# Reading the interface of a helical minibinder for ULK4

The starting design was a 66-residue minibinder against the serine/threonine-protein kinase ULK4/RUNKEL HEAT repeats domain-containing protein of Callorhinchus milii. All structures and binding effects described here were predicted by computation, and none was measured.

Target sequence, possibly a single domain: MSEEKREKPSTNGKLLSLMKEYLLPHYDQILMEPDPVPVYALKLLVSLTELSPAFIRLIEESQLVTTLFQVILEHQDNVLGSAMQNVVSLFNNLIASKDANMKLFYEQGLVDYVCNLLIESTALYFETDDKNSTKMASTLLLSLIDILHCMLKHTSNIVRIALQSRGGQTTASTSHPTNLL

Starting binder: NRKLREGYEAMRDLREKFRRVFRLYRRGEISAEERLEANRVLQRQALEIRRDIRRAKREYKRTYLQ

Co-folded model of the target and the binder:
């Protein structure tokens, strides 16, 4: 039958290499352009990260994560806009990955960005009297709650792995972290 | 409201600092690690300004809506 279906890992590998060589070196500049350019650039990344985990790792291995956080800041006065919607969707895809490099995201301030966006979107949800804006604010809130949920799942896994590393025991002496204070 | 205007002006100025750091990185004048450290400092300042803006909004509401 069709061999194109069997060759998908090799085809994705070629696409990944072309993205890395030709597109990725310019992507941070593209993301920092005025609207509407970053919206379309973000939509492509959302689609690629839904297509294959290899694109998630490509983004993590580049400086693009730092620029993605900067996009949040650049659009913080228009949190209901398309750029914010798409950058939050992209972070959802990155963080939902089982193998997500959460240390990278925490070092760049993920917790603070998410918490601040939650506060700001909640305020907008109650301040707006336009039904479409209310719907958009609730969609953003749900996306941020999903990010928090994924963050908590990753935190639980880190603790479980750490306990396994220390000898595979969860005795009372190891479960008393505030023993000194 | 004066405090609210000051907060938005501070955010605009802070975003320009982020953009200047980005341009230095793109020109190769600072490293990726230097960009990250600078952005960490600026992010802390951004959180403080956002907090001040939220406080100013509450004061404005209390003045005109109570």
């Amino acid at each position: 039958m069709s061999e194109e279906k069997r060759e998908k890992p090799s085809t994705n590998g070629k696409l990944l290499s072309l993205m890395k060589e030709y597109l990725l070196p310019h992507y941070d500049q593209i993301l920092m352009e005025p609207d509407p350019v970053p919206v379309y650039a973000l939509k492509l990344l959302v689609s690629l990260t839904e297509l294959s985990p290899a694109f998630i790792r490509l983004i993590e291995e580049s400086q693009l994560v730092t620029t993605l956080f900067q996009v949040i800041l650049e659009h913080q006065d228009n949190v209901l806009g398309s750029a914010m919607q798409n950058v939050v969707s992209l972070f959802n895809n990155l963080i939902a990955s089982k193998d997500a490099n959460m240390k990278l995201f925490y070092e760049q301030g993920l917790v603070d960005y998410v918490c601040n966006l939650l506060i700001e979107s909640t305020a907008l949800y109650f301040e707006t009297d336009d039904k479409n804006s209310t719907k958009m604010a609730s969609t953003l809130l749900l996306s941020l709650i999903d990010i928090l949920h994924c963050m908590l799942k990753h935190t639980s896994n880190i603790v479980r792995i750490a306990l396994q590393s220390r000898g595979g025991q969860t005795t009372a002496s190891t479960s008393h972290p505030t023993n000194l204070l | 409201n004066r405090k609210l205007r000051e907060g938005y002006e501070a955010m605009r100025d802070l975003r320009e600092k982020f953009r200047r750091v980005f341009r230095l990185y793109r020109r190769g004048e600072i490293s990726a690690e230097e960009r990250l450290e600078a952005n960490r400092v600026l992010q802390r300042q951004a959180l403080e300004i956002r907090r001040d803006i939220r406080r100013a909004k509450r004061e404005y509401k209390r003045t005109y809506l109570q």

Two binder helices lay against a mostly helical surface rich in acidic residues. On helix 1, Arg15, Arg19 and Arg26 formed salt bridges with the target's Asp77, Glu74 and Asp28, respectively, while Phe18 and Phe22 rested against target Leu73 and Met32. On helix 2, Arg35 hydrogen-bonded to target Thr67 and Gln70, Gln43 lay against target Tyr113, and Arg50 and Arg54 paired with target Glu120.

Each variant was built on the working design, meaning the best one so far. Mutations always refer to the binder.

## 1. Arg26Met

Predicted affinity fell with Arg26Met. The arginine had paired with target Asp28 and hydrogen-bonded to target Gln29 and the Pro25 backbone. Methionine merely touched Asp28, and its lack of charge and hydrogen-bond donors probably explained the loss. The starting design was kept.

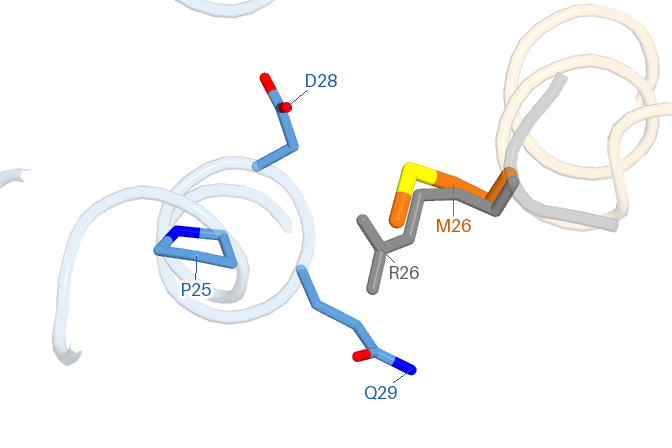
Arg26Met, with the old side chain in gray, the new one in orange, and target Pro25, Asp28 and Gln29 in blue. Only one of the repeated predictions is pictured each time, with dashes for its possible hydrogen bonds; the text follows the consensus of the predictions, so the two can differ.

## 2. Met11Arg

The Met11Arg variant was predicted to bind better. On helix 1, methionine had only grazed target Leu73 and Gln76, whereas arginine lay against Gln76 and formed a salt bridge with target Asp77. A long, positive side chain apparently suited this acidic loop, and the variant became the working design.

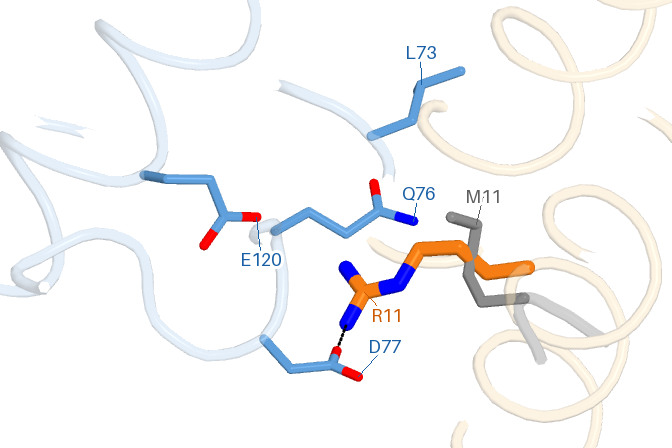
Met11Arg beside target Leu73, Gln76, Asp77 and Glu120.

## 3. Tyr25His and Leu36Trp

Computed binding went down sharply when Tyr25His was combined with Leu36Trp. Tyr25 had contacted target Gln63, and Leu36 had rested on target Thr66 and Gln108. The variant could not be placed reliably on the target, so crowding by the larger tryptophan was only one possible cause. Neither mutation was kept.

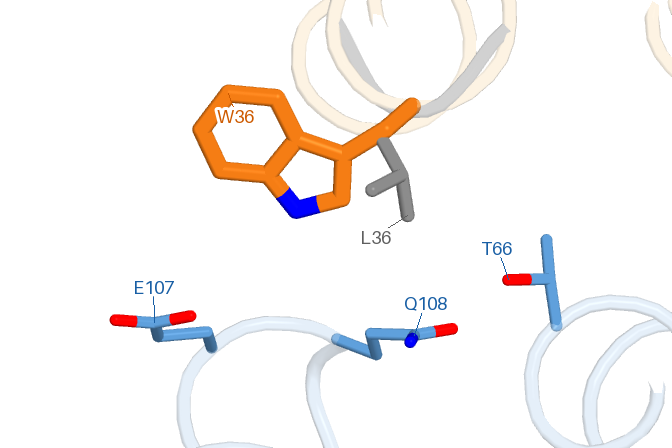
Leu36Trp overlaid on the earlier design's pose, near target Thr66, Glu107 and Gln108.

## 4. Arg26Lys

Arg26Lys left predicted affinity about the same. Lysine preserved the salt bridge to target Asp28 but gave up the hydrogen bond to target Gln29, suggesting that the charge mattered more than that bond. The working design retained arginine.

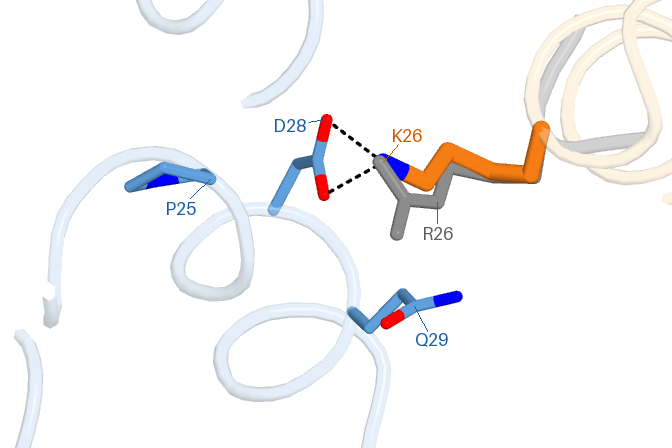
Arg26Lys near target Pro25, Asp28 and Gln29.

## 5. Arg19Tyr

Arg19Tyr was expected to reduce affinity greatly. Tyrosine reached target Met32 and hydrogen-bonded to target Glu74, but the salt bridge to Glu74 disappeared. Elsewhere, binder Arg11 lost contact with target Gln76. A neutral ring seemed a poor substitute for a positive charge facing a carboxylate, and Arg19 stayed.

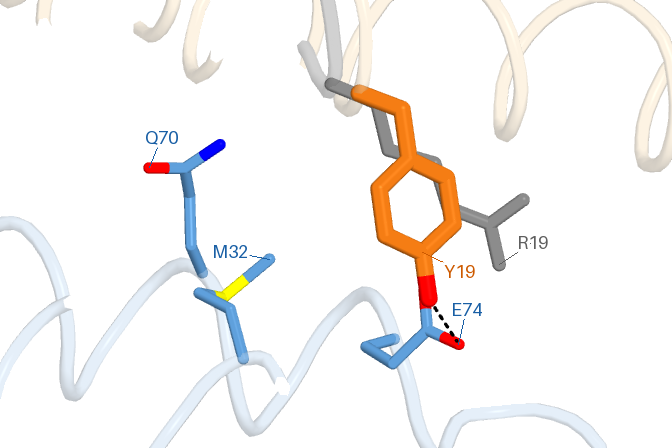
Arg19Tyr with target Met32, Gln70 and Glu74.

## 6. Arg26Asp and Asn39Tyr

Together, Arg26Asp and Asn39Tyr decreased predicted affinity. Aspartate kept a hydrogen bond to target Gln29 but lost the pairing with target Asp28. On helix 2, Asn39 had scarcely reached target Thr66, while tyrosine settled against it and hydrogen-bonded to target Tyr113 and the Gln108 backbone. Reversing the charge near Asp28 may have outweighed those gains. The pair was dropped.

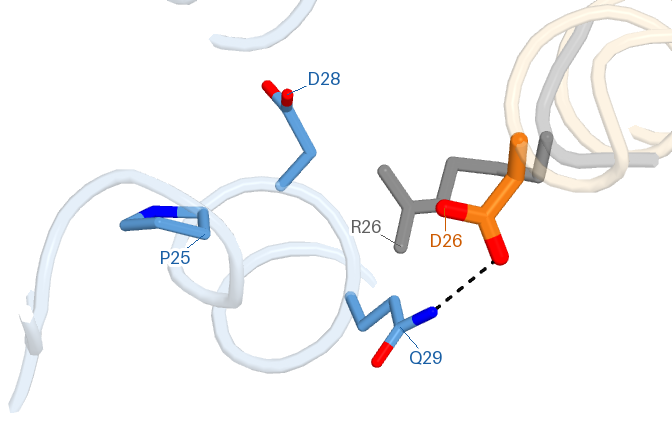
Arg26Asp alongside target Pro25, Asp28 and Gln29.

## 7. Phe22Leu and Gln43Arg

The variant carrying Phe22Leu and Gln43Arg was predicted to bind far worse. Phe22 had lain against target Asp28 and Met32, and Gln43 had hydrogen-bonded to target Tyr113. With no dependable model of the new complex, the loss could not be traced to either mutation, and both were discarded.

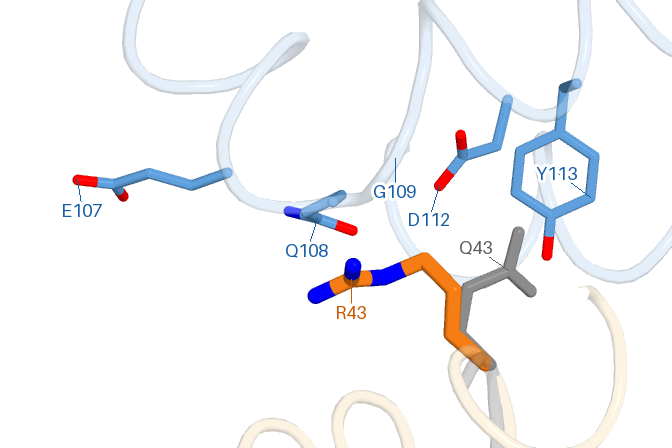
Gln43Arg superimposed on the earlier design's pose, with target Gln108, Asp112 and Tyr113.

## 8. Phe22Tyr

With Phe22Tyr, computed binding went down. The ring still contacted target Asp28 and Met32, and tyrosine added hydrogen bonds to target Asp28 and Gln29, so the contacts did not explain the result. Perhaps the new bonds failed to repay the cost of stripping water from the hydroxyl. Phenylalanine remained.

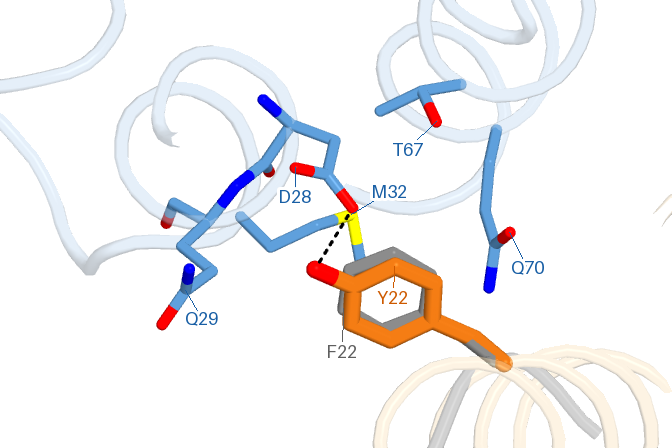
Phe22Tyr among target Asp28, Gln29, Met32, Thr67 and Gln70.

## 9. Arg19Asn and Lys57Ser

Predicted affinity fell steeply with Arg19Asn and Lys57Ser. No trustworthy bound arrangement emerged. Arg19 had held a salt bridge to target Glu74, while Lys57 on helix 2 had only brushed target Glu120. That made Arg19Asn the likelier cause, in line with variant 5, although it was not tested alone. The working design was unchanged.

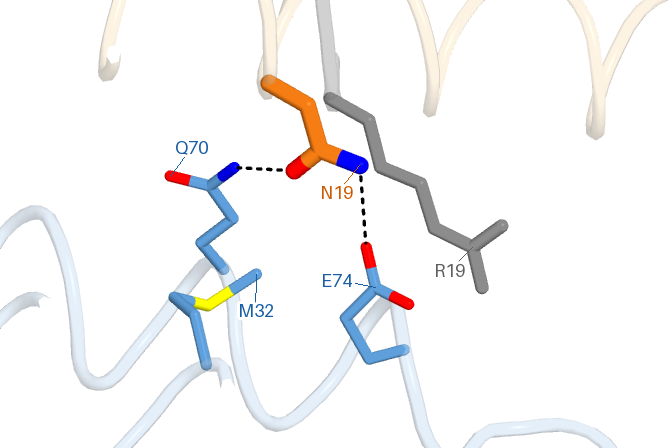
Arg19Asn near target Met32, Gln70 and Glu74.

## 10. Arg26Leu and Gln43Leu

Combining Arg26Leu with Gln43Leu made no appreciable difference to computed binding. Leu26 touched target Gln29 and Leu43 touched target Tyr113, without the earlier salt bridge or hydrogen bonds. A charge at position 26 was therefore dispensable in this setting, possibly because leucine against the aromatic ring compensated. Neither mutation was carried forward.

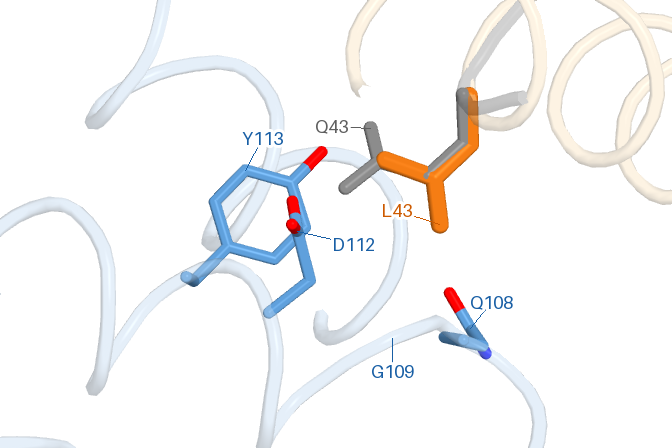
Gln43Leu beside target Gln108, Gly109, Asp112 and Tyr113.

## 11. Arg26Gln

Arg26Gln was expected to reduce affinity. Glutamine contacted target Gln29 but lost the hydrogen bond to it and the salt bridge to target Asp28. Among single mutations here, only lysine had matched arginine, suggesting that positive charge helped when all else was equal. Arg26 was retained.

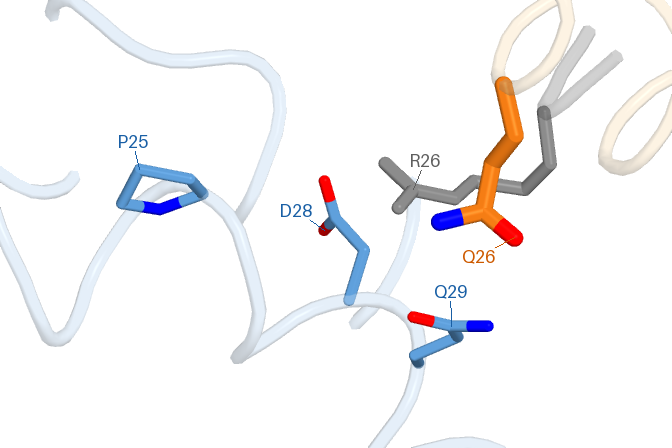
Arg26Gln with target Pro25, Asp28 and Gln29.

## 12. Ile49Val and Arg50Ser

Predicted affinity rose with Ile49Val and Arg50Ser, both on helix 2. Position 49 made no consistent target contact before or after. In the working design, Arg50 no longer held its initial salt bridges and simply leaned on target Asn116, which serine hardly reached.

Meanwhile, binder Arg54 regained a salt bridge to target Glu120. Removing a neighboring positive charge may have favored that pairing, but the two mutations' effects were not separated. Both entered the working design.

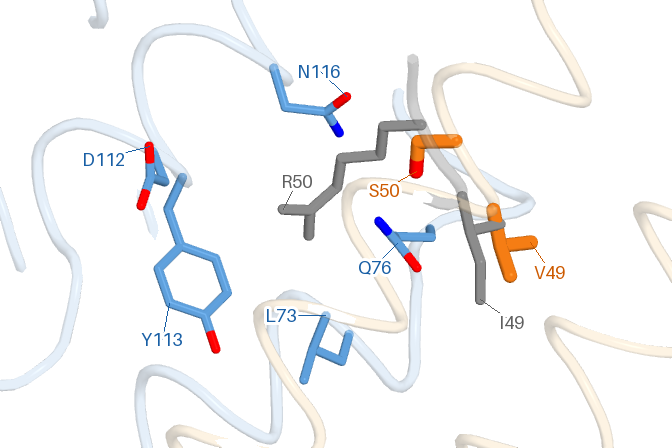
Arg50Ser and Ile49Val with target Leu73, Gln76, Asp112, Tyr113 and Asn116.

## 13. Arg11Met and Gln43Thr

Arg11Met with Gln43Thr produced a large decrease in predicted affinity. Returning to methionine removed the contact with target Gln76 and the salt bridge to target Asp77. Threonine stayed against target Tyr113, hydrogen-bonding to it instead of to the target's Gly109 backbone. Variant 2 pointed to the lost arginine as a contributor, though threonine may have added to the cost. Both were set aside.

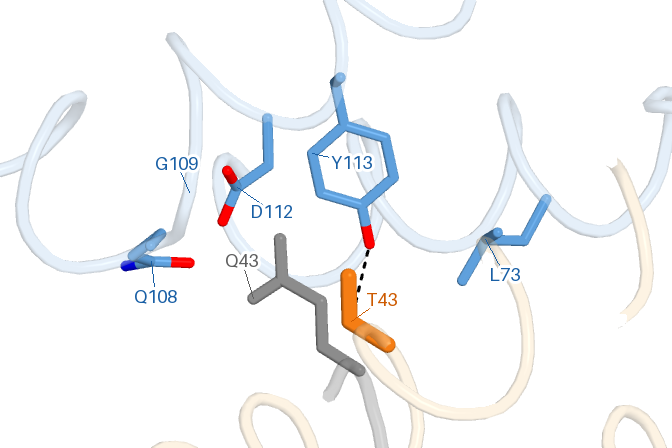
Gln43Thr near target Gln108, Gly109, Asp112 and Tyr113.

## 14. Arg35Gln

Computed binding went far down with Arg35Gln. The shorter glutamine lost the hydrogen bonds to target Thr67 and Gln70 and only skimmed the surface. The binder also shifted, separating its Arg11 from target Gln76 and Asp77. Arg35 thus appeared to help position the whole binder, and it was kept.

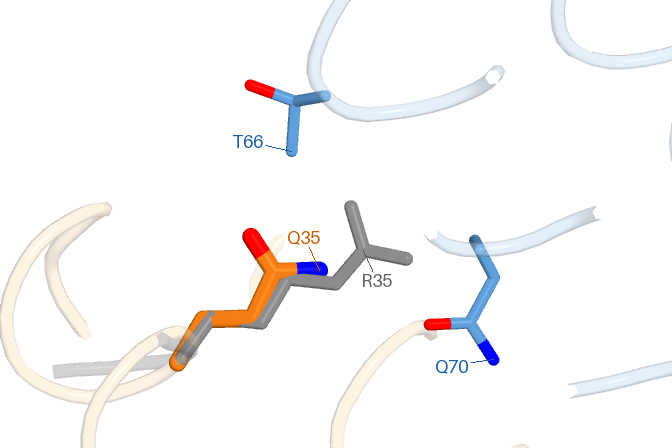
Arg35Gln with target Thr66 and Gln70, the old binder overlaid on the new pose.

## 15. Ala32Gln and Leu47Phe

Ala32Gln and Leu47Phe, both on helix 2, were together expected to enhance affinity. Glutamine preserved the contact with target Gln63 and added a hydrogen bond to target Thr66. Where leucine had touched only target Asp112, phenylalanine also covered target Tyr113 and Asn116. Either larger side chain could have helped by reaching more of the surface, and both joined the working design.

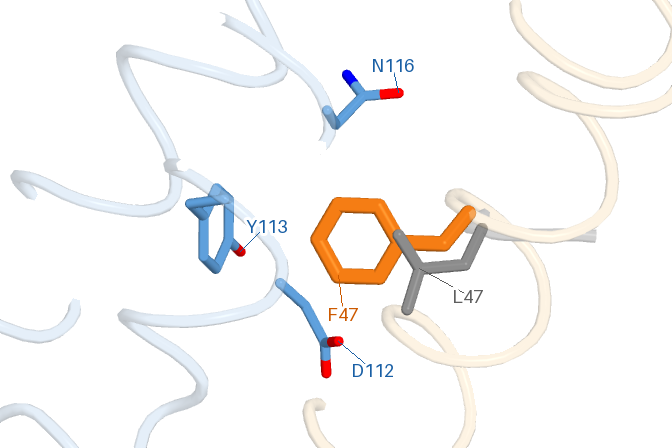
Leu47Phe beside target Asp112, Tyr113 and Asn116.

## 16. Arg11Met and Gln32Glu

With Arg11Met and Gln32Glu, the binder was predicted to bind much worse. Methionine again gave up the salt bridge to target Asp77, along with a hydrogen bond to target Gln76. Glutamate hydrogen-bonded to target Gln63 instead of Thr66. Both mutations made the binder less positive, which plausibly disfavored an acidic partner. Neither was adopted.

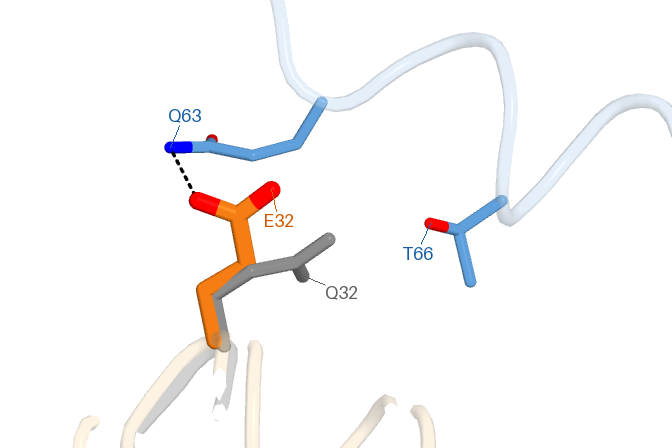
Gln32Glu with target Gln63 and Thr66.

## The final design and what the target favored

The best design was variant 15, carrying Met11Arg, Ala32Gln, Leu47Phe, Ile49Val and Arg50Ser. It was predicted to bind far better than the start, with a confidently modelled interface.

Final binder: NRKLREGYEARRDLREKFRRVFRLYRRGEISQEERLEANRVLQRQAFEVSRDIRRAKREYKRTYLQ

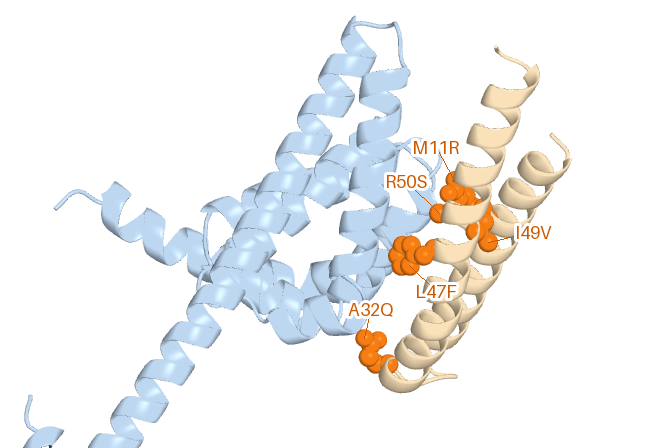
The final complex, with the target in pale blue, the binder in pale orange, and side chains that differ from the start as orange spheres.

The predictions favored positive side chains facing the target's acids: binder Arg11 at target Asp77, Arg19 at target Glu74, and arginine or lysine at position 26 by target Asp28. Binder Arg15 and Arg54 also formed salt bridges, though neither was varied. Charge was not needed everywhere, since serine at position 50, together with Val49, was preferred.

Among these salt bridges, the models favored binder Arg35 bonding to target Thr67 and Gln70, Phe22 against target Met32, and the pair of Gln32 by target Thr66 and Phe47 by target Tyr113. Binder Phe18, also unvaried, supplied packing against target Leu73.

The predictions argued most clearly against giving up the binder's arginines at positions 11, 19 and 35, adding a hydroxyl to Phe22, or placing methionine or glutamine alone at position 26. Extra hydrogen bonds were no guarantee of higher predicted affinity.